# Shaping a minibinder against calpain clp-1

The target is calpain clp-1 from Rhabditida.

Target sequence: MEICNLGPDVMDEIRQMTGVSVEEAGYKRWNARTHLGVWSGESAGGCRNYLNTFANNPQFGIEISGPDPEDADGLCTVIIAVLQKNRRELKPKGLDNLAIGFAVYEVDNIYGHLDRNFFATSKSIARSAAFINLREVTGRFRLPPGSYVIVPSTFEPGEEGEFMLRVFTNVTISSE

Starting binder: MSDALGQKLFDALMAFVRENEDKYPSEELFDLAIFVAVAVDLGAPPPKEGETDEEYIQRMLKLLEELLRRRGIMQ

Computed backbone of the complex, before any changes:
Amino acid sequence: MEICNLGPDVMDEIRQMTGVSVEEAGYKRWNARTHLGVWSGESAGGCRNYLNTFANNPQFGIEISGPDPEDADGLCTVIIAVLQKNRRELKPKGLDNLAIGFAVYEVDNIYGHLDRNFFATSKSIARSAAFINLREVTGRFRLPPGSYVIVPSTFEPGEEGEFMLRVFTNVTISSE
Amino acid sequence: MSDALGQKLFDALMAFVRENEDKYPSEELFDLAIFVAVAVDLGAPPPKEGETDEEYIQRMLKLLEELLRRRGIMQ
Repeated sequence: MEICNLGPDVMDEIRQMTGVSVEEAGYKRWNARTHLGVWSGESAGGCRNYLNTFANNPQFGIEISGPDPEDADGLCTVIIAVLQKNRRELKPKGLDNLAIGFAVYEVDNIYGHLDRNFFATSKSIARSAAFINLREVTGRFRLPPGSYVIVPSTFEPGEEGEFMLRVFTNVTISSE
Repeated sequence: MSDALGQKLFDALMAFVRENEDKYPSEELFDLAIFVAVAVDLGAPPPKEGETDEEYIQRMLKLLEELLRRRGIMQ
């Protein structure tokens, strides 16, 4: 489990600047998870359009849970970001950012590996707006508590690079 | 705060990140922007009485700038 380096002291700073009640912090939680990944060789599977290789991409399971909230819609805000690493140094060399994106799938549990047949028969519940040649792609979603798998990818198979997946919620998360 | 306003603010914060990621340590800039977005979803700080969506968004961008200044990232 990796903790955001900006966590507790940034939260305290925002609370001081804004006057937010500390008593409410007990059920309004900051939760962040960071996962490192690599698209390399067979794991450079490309987007879902390439069904034969899509399942070879790194897969990241998350469970979103929380207290029984007073929230009327029962949904959780989830922010998902995929950041490609080390591309800034490559721009002067003519190596642009890869076209990156992600898709989110609802699953029964976060353990195990989803295969080609799963992706052939399941639609994502959420995804990045497009595959984009930017250093980062982000999305803000309203999702029910549950189990999900996030599949970051480049658009085309065989594109290689290092990336970071970051997931932020206002409720408790568990991840694989 | 409405989900629509939350989305508008998120988009504005990410636009700020993209405009500035070559100037500042990009990972910390990104993290602080997300942290503001998450804080707002938790209800802090809320819009003020009479504040328009656009005014609120600008105030939150100023919050991000102040966080960057306190961290020595922005002057």

Every structure and effect described here is computed by prediction, and none has been measured.

## 1. D3E and L42F

Carrying D3E and L42F, the binder is predicted to bind more strongly than the starting design. In helix 1, the longer E3 keeps the salt bridge to target R140 and adds one to R142. In helix 2, F42 stays against target K28 and W30 but leaves N170. Either replacement could be responsible, and both enter the reference.

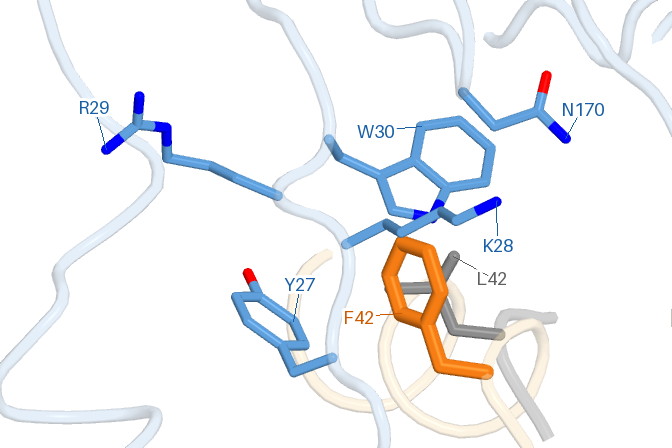
L42F near target K28, W30 and N170, with the old side chain gray, the new one orange and target residues blue. Here and below, any dashes link polar atoms that lie close in one sampled model; the text goes by what most predictions agree on, which may be fewer bonds.

## 2. S26W and D41W

With S26W and D41W in place, modelled binding is far weaker than for the reference. Loop residue 26, previously without a steady partner, now touches target L83 and R135. W41 spreads over target W30, T77, I79 and R140 but forfeits the salt bridge to R140. Added bulk apparently cannot repay that loss, though the two effects are inseparable.

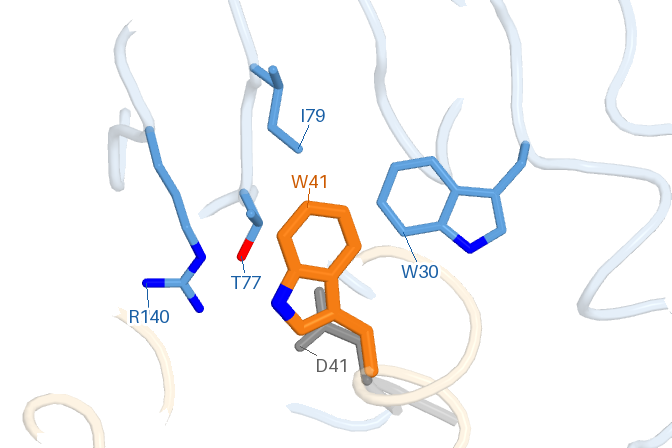
D41W with target W30, T77, I79 and R140.

## 3. E21R, F35M and A44Q

The prediction for E21R, F35M and A44Q is a setback. R21 pairs with target E136 but puts like charge beside R135, its former salt-bridge partner. M35 keeps the phenylalanine's hydrophobic neighbors, and Q44 hydrogen-bonds to the backbone of target A25. The contacts reveal no clear culprit.

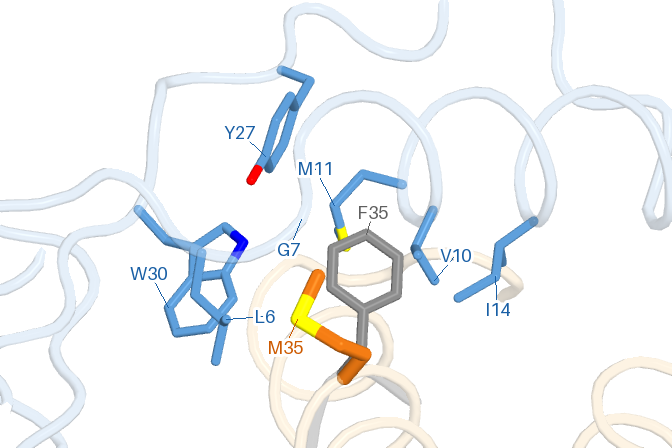
F35M among target L6, G7, V10 and M11.

## 4. F35E

Carrying F35E, the binder is expected to bind more weakly than the reference. The ring lay against target L6, V10 and M11, and the glutamate loses M11. In this pose the carboxylate finds no polar partner, which probably makes it costly beside a greasy helix face.

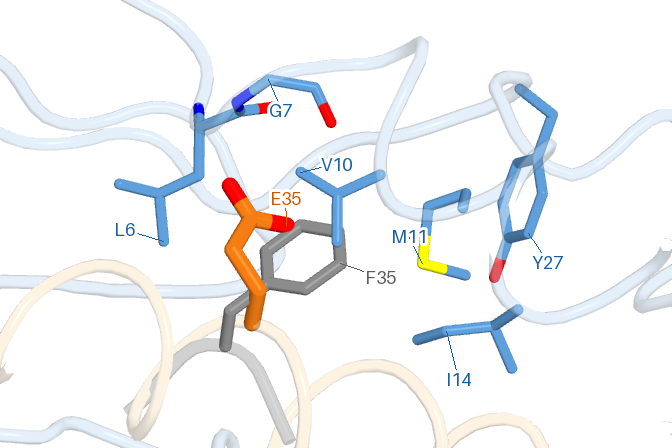
F35E beside target L6, V10 and M11.

## 5. L32A

With L32A in place, predicted binding is weaker than for the reference. The leucine in helix 2 touched target V10, whereas alanine makes no steady contact. The position seems to need enough length to reach the target's helix.

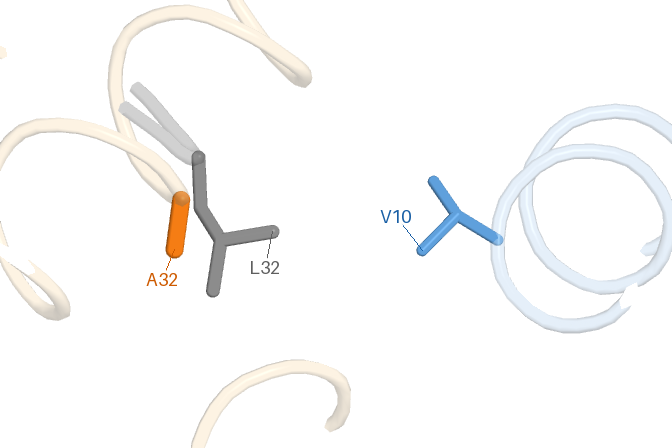
L32A opposite target V10.

## 6. S26D and V38F

For S26D with V38F, the computed result is a large setback. D26 gains a salt bridge to target R135 and a hydrogen bond to the N86 backbone. F38 extends beyond target W30 to L6, M11 and I14, but its backbone hydrogen bond to W30 disappears. The pose shifts and helix 1 loses contact with target I79 and T138, perhaps because the ring needs too much room.

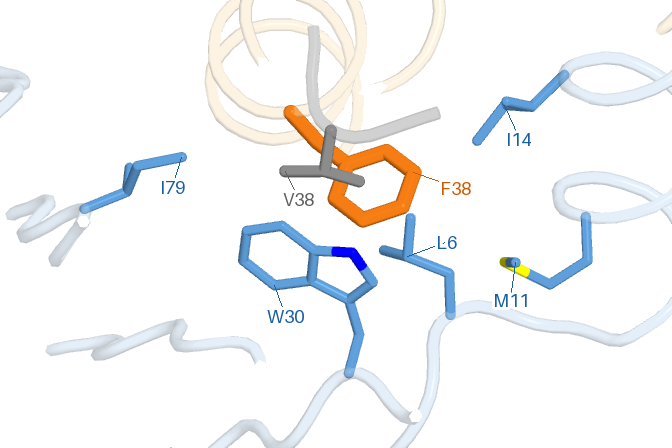
V38F with target L6, M11, I14 and W30.

## 7. M14L, R18M and F35M

Carrying M14L, R18M and F35M, the binder is predicted to be far weaker than the reference. L14 preserves the contact with target T138, M18 moves from target L134 to E136, and M35 loses target M11. Binder E3 also lets go of target R142. No single replacement can be blamed, and the reference still carries only D3E and L42F.

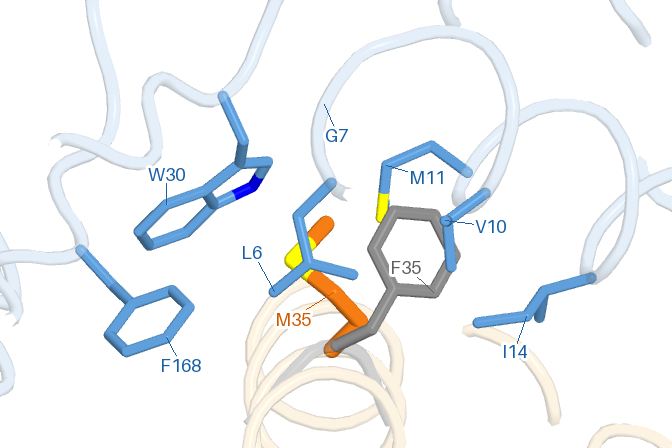
F35M near target L6, V10 and M11.

## 8. S26N

With S26N in place, modelled binding is stronger than for the reference. The asparagine only grazes target R88, so the benefit is probably indirect. The binder settles into a different pose, where its R18 pairs with target E136 and its E27 reaches target K85 and the N86 backbone. S26N is carried forward.

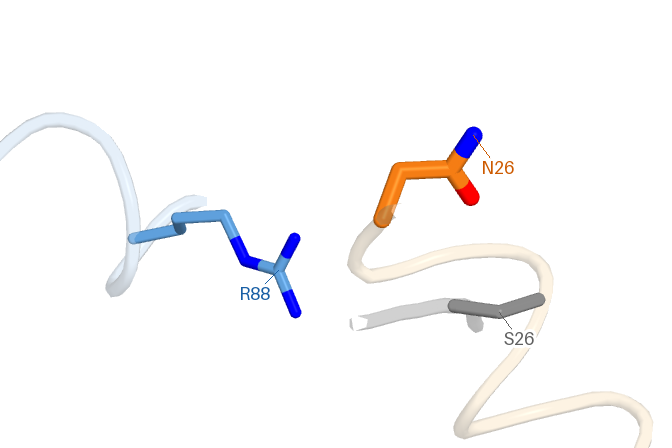
S26N near target R88, with the old binder laid onto the new pose.

## 9. F30E

F30E comes out as a predicted improvement. In the new pose, this helix 2 phenylalanine rested against target R135 and E136, a charged setting for an aromatic ring. Glutamate forms salt bridges with target R88 and R135, which plausibly suits these basic loops better. It joins the reference.

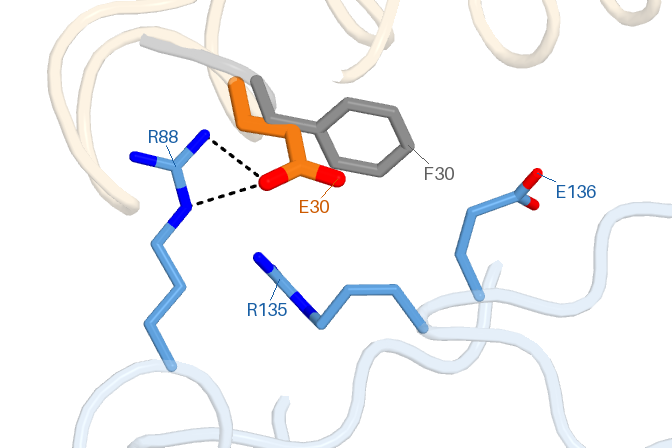
F30E with target R88, R135 and E136.

## 10. E3T, E28L and L63M

Carrying E3T, E28L and L63M, the binder is expected to be far weaker than the reference. T3 cannot keep the salt bridges to target R140 and R142, L28 loses target M1, and M63 in helix 3 only brushes target M17 and T18, where leucine sat firmly. The pose shifts too. All three sites give something up, so the cost cannot be apportioned.

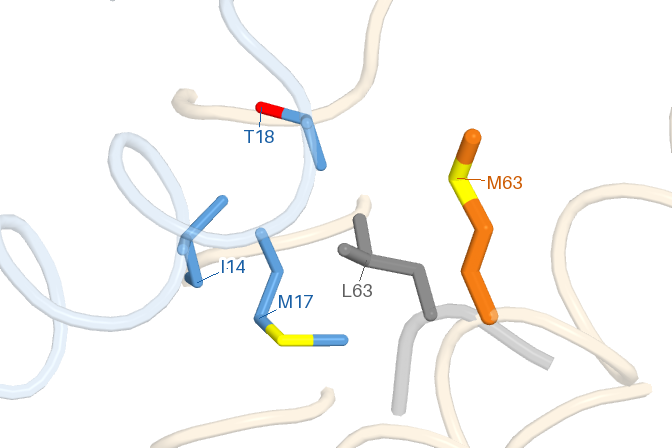
L63M beside target I14, M17 and T18.

## 11. E30Q

With E30Q in place, computed binding is far weaker than for the reference. Glutamine loses the salt bridges to target R88 and R135 and lies against L83 instead. The pose moves, pulling binder E27 off target K85 and N86. Since the two side chains have nearly the same shape, the charge probably holds this arrangement in place.

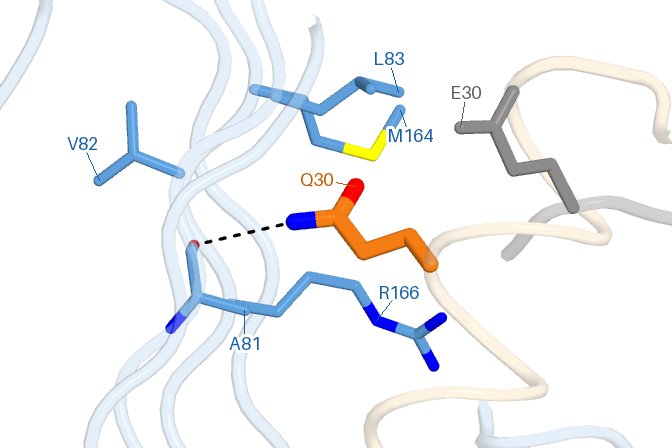
E30Q near target A81, L83 and M164, with the old binder laid onto the new pose.

## 12. E21Q, I34L and F35E

The prediction for E21Q, I34L and F35E is an improvement, and all three enter the reference. Q21 gives up a marginal contact with target R88, while L34 keeps target L83 and leaves E136. Position 35 trades the ring's contact with target F168 for a salt bridge to R166 and hydrogen bonds to the L6 and G7 backbone, still touching W30.

F35E was unfavorable in variant 4, but the binder has since moved and the carboxylate now has partners. That may explain the difference, although its contribution is not isolated here.

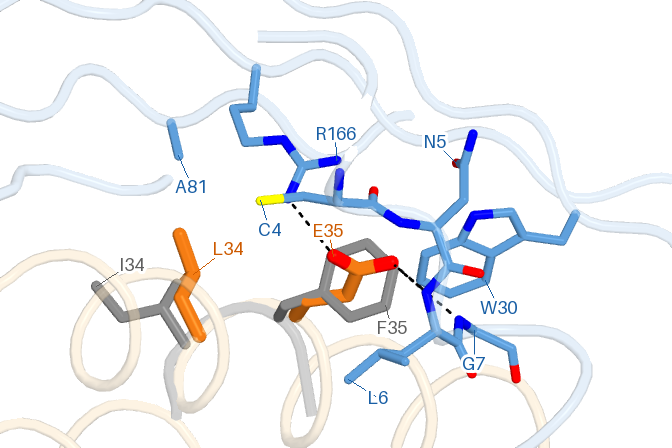
F35E and I34L with target L6, G7, W30, A81 and R166.

## 13. L32R

Carrying L32R, the binder is predicted to be much like the reference, which keeps its leucine. Arginine retains target L6 but loses C4, and binder E35 drops its hydrogen bond to target G7. Its long aliphatic stem may stand in for leucine as alanine could not in the earlier pose.

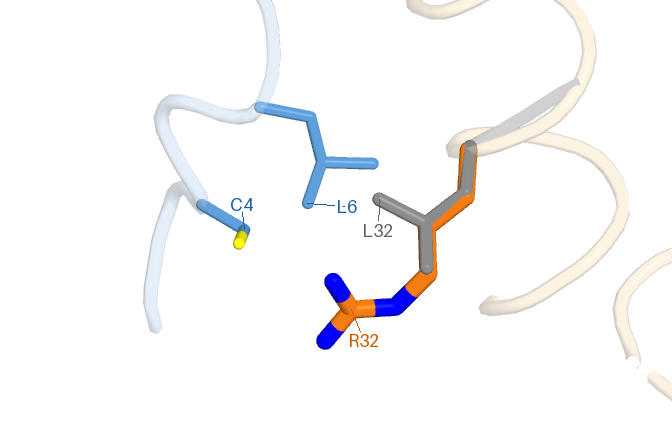
L32R beside target C4 and L6.

## 14. P45L

With P45L in place, modelled binding is far weaker than for the reference. The proline, in the loop after helix 2, lay against target T18 and V20, whereas leucine turns toward L6 and I14. The distant salt bridge from binder R18 to target E136 also breaks, suggesting that proline's rigidity helps seat the whole binder.

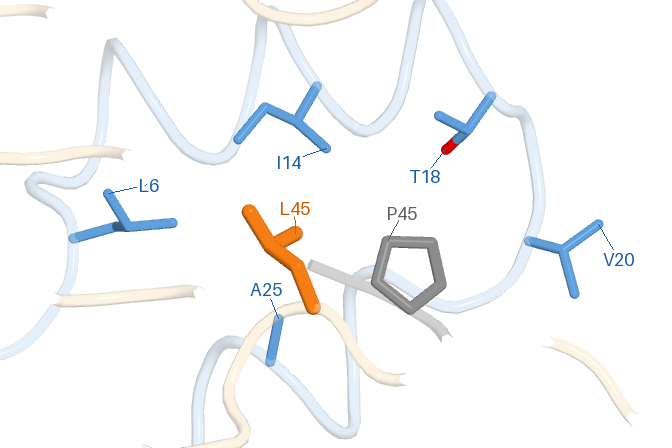
P45L with target L6, I14, T18 and V20.

## 15. R18Y and D31N

R18Y with D31N is a neutral change in the prediction and is not retained. Y18 exchanges the salt bridge to target E136 for contact with L134. N31 loses target M164 and the salt bridges to K85 and R135, but hydrogen-bonds to R135. These charges may be dispensable, or the new contacts may compensate.

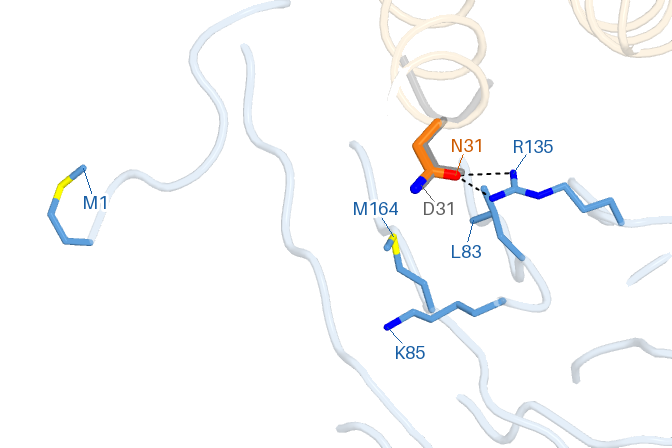
D31N near target K85, R135 and M164.

## 16. Q7E

Carrying Q7E, the binder is expected to bind about as well as the reference, which stays unchanged. Q7 in helix 1 hardly reaches target R140, and glutamate finds no steady partner. Binder E3 loses its salt bridge to R140 without evident cost, so nearby acidity alone appears to add nothing.

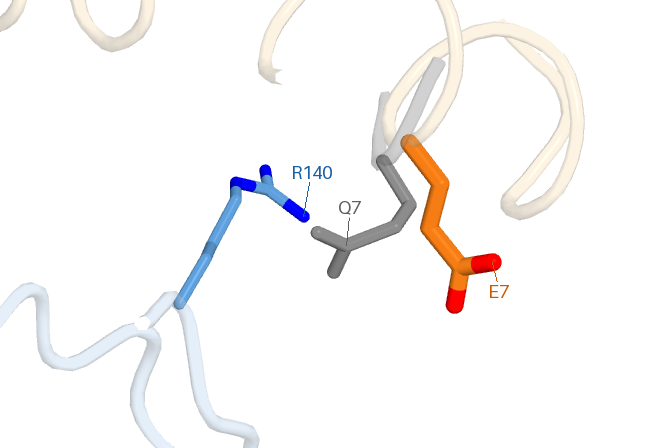
Q7E near target R140.

## What the target wants

The best design is variant 12, carrying D3E, E21Q, S26N, F30E, I34L, F35E and L42F. Its interface is confidently modelled, and it is predicted to bind far better than the starting binder.

Final sequence: MSEALGQKLFDALMAFVRENQDKYPNEELEDLALEVAVAVDFGAPPPKEGETDEEYIQRMLKLLEELLRRRGIMQ

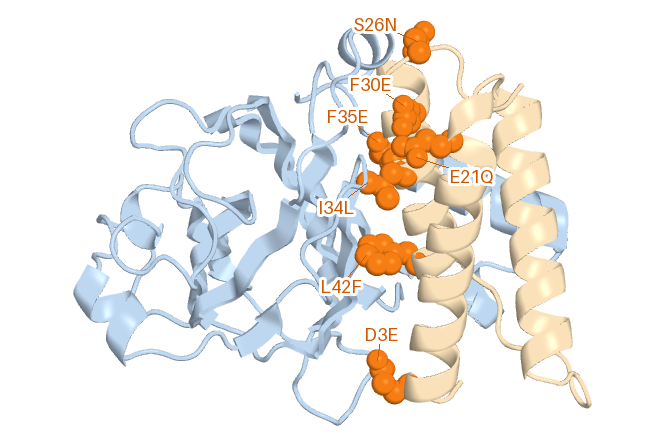
The final complex, with the target pale blue, the binder pale orange and side chains that differ from the start as orange spheres.

The predictions favor acidic side chains facing the target's basic patches. The clearest case is binder E30 against target R88, with E27 and D31 beside it at target K85 and R135, though D31 appears replaceable. Binder E3 and D41 meet target R140, and E3 also reaches R142. Glutamate suits position 35 when the pose offers it target R166 and the backbone at the start of the target's helix.

The rest is largely hydrophobic. Binder F10, M14, L34, V38 and F42 cover the target's strands around W30, I79, L83, T138 and F168, while L32, L63 and L67 follow its helix from L6 to M17. In the loops, the models favor asparagine at binder position 26 and proline at 45.

They disfavor neutralizing E30, shortening L32 to alanine, replacing P45 with leucine and putting an unpartnered charge against a hydrophobic surface. Large aromatics at 26, 38 or 41 also warrant caution, although each was tried only alongside another replacement.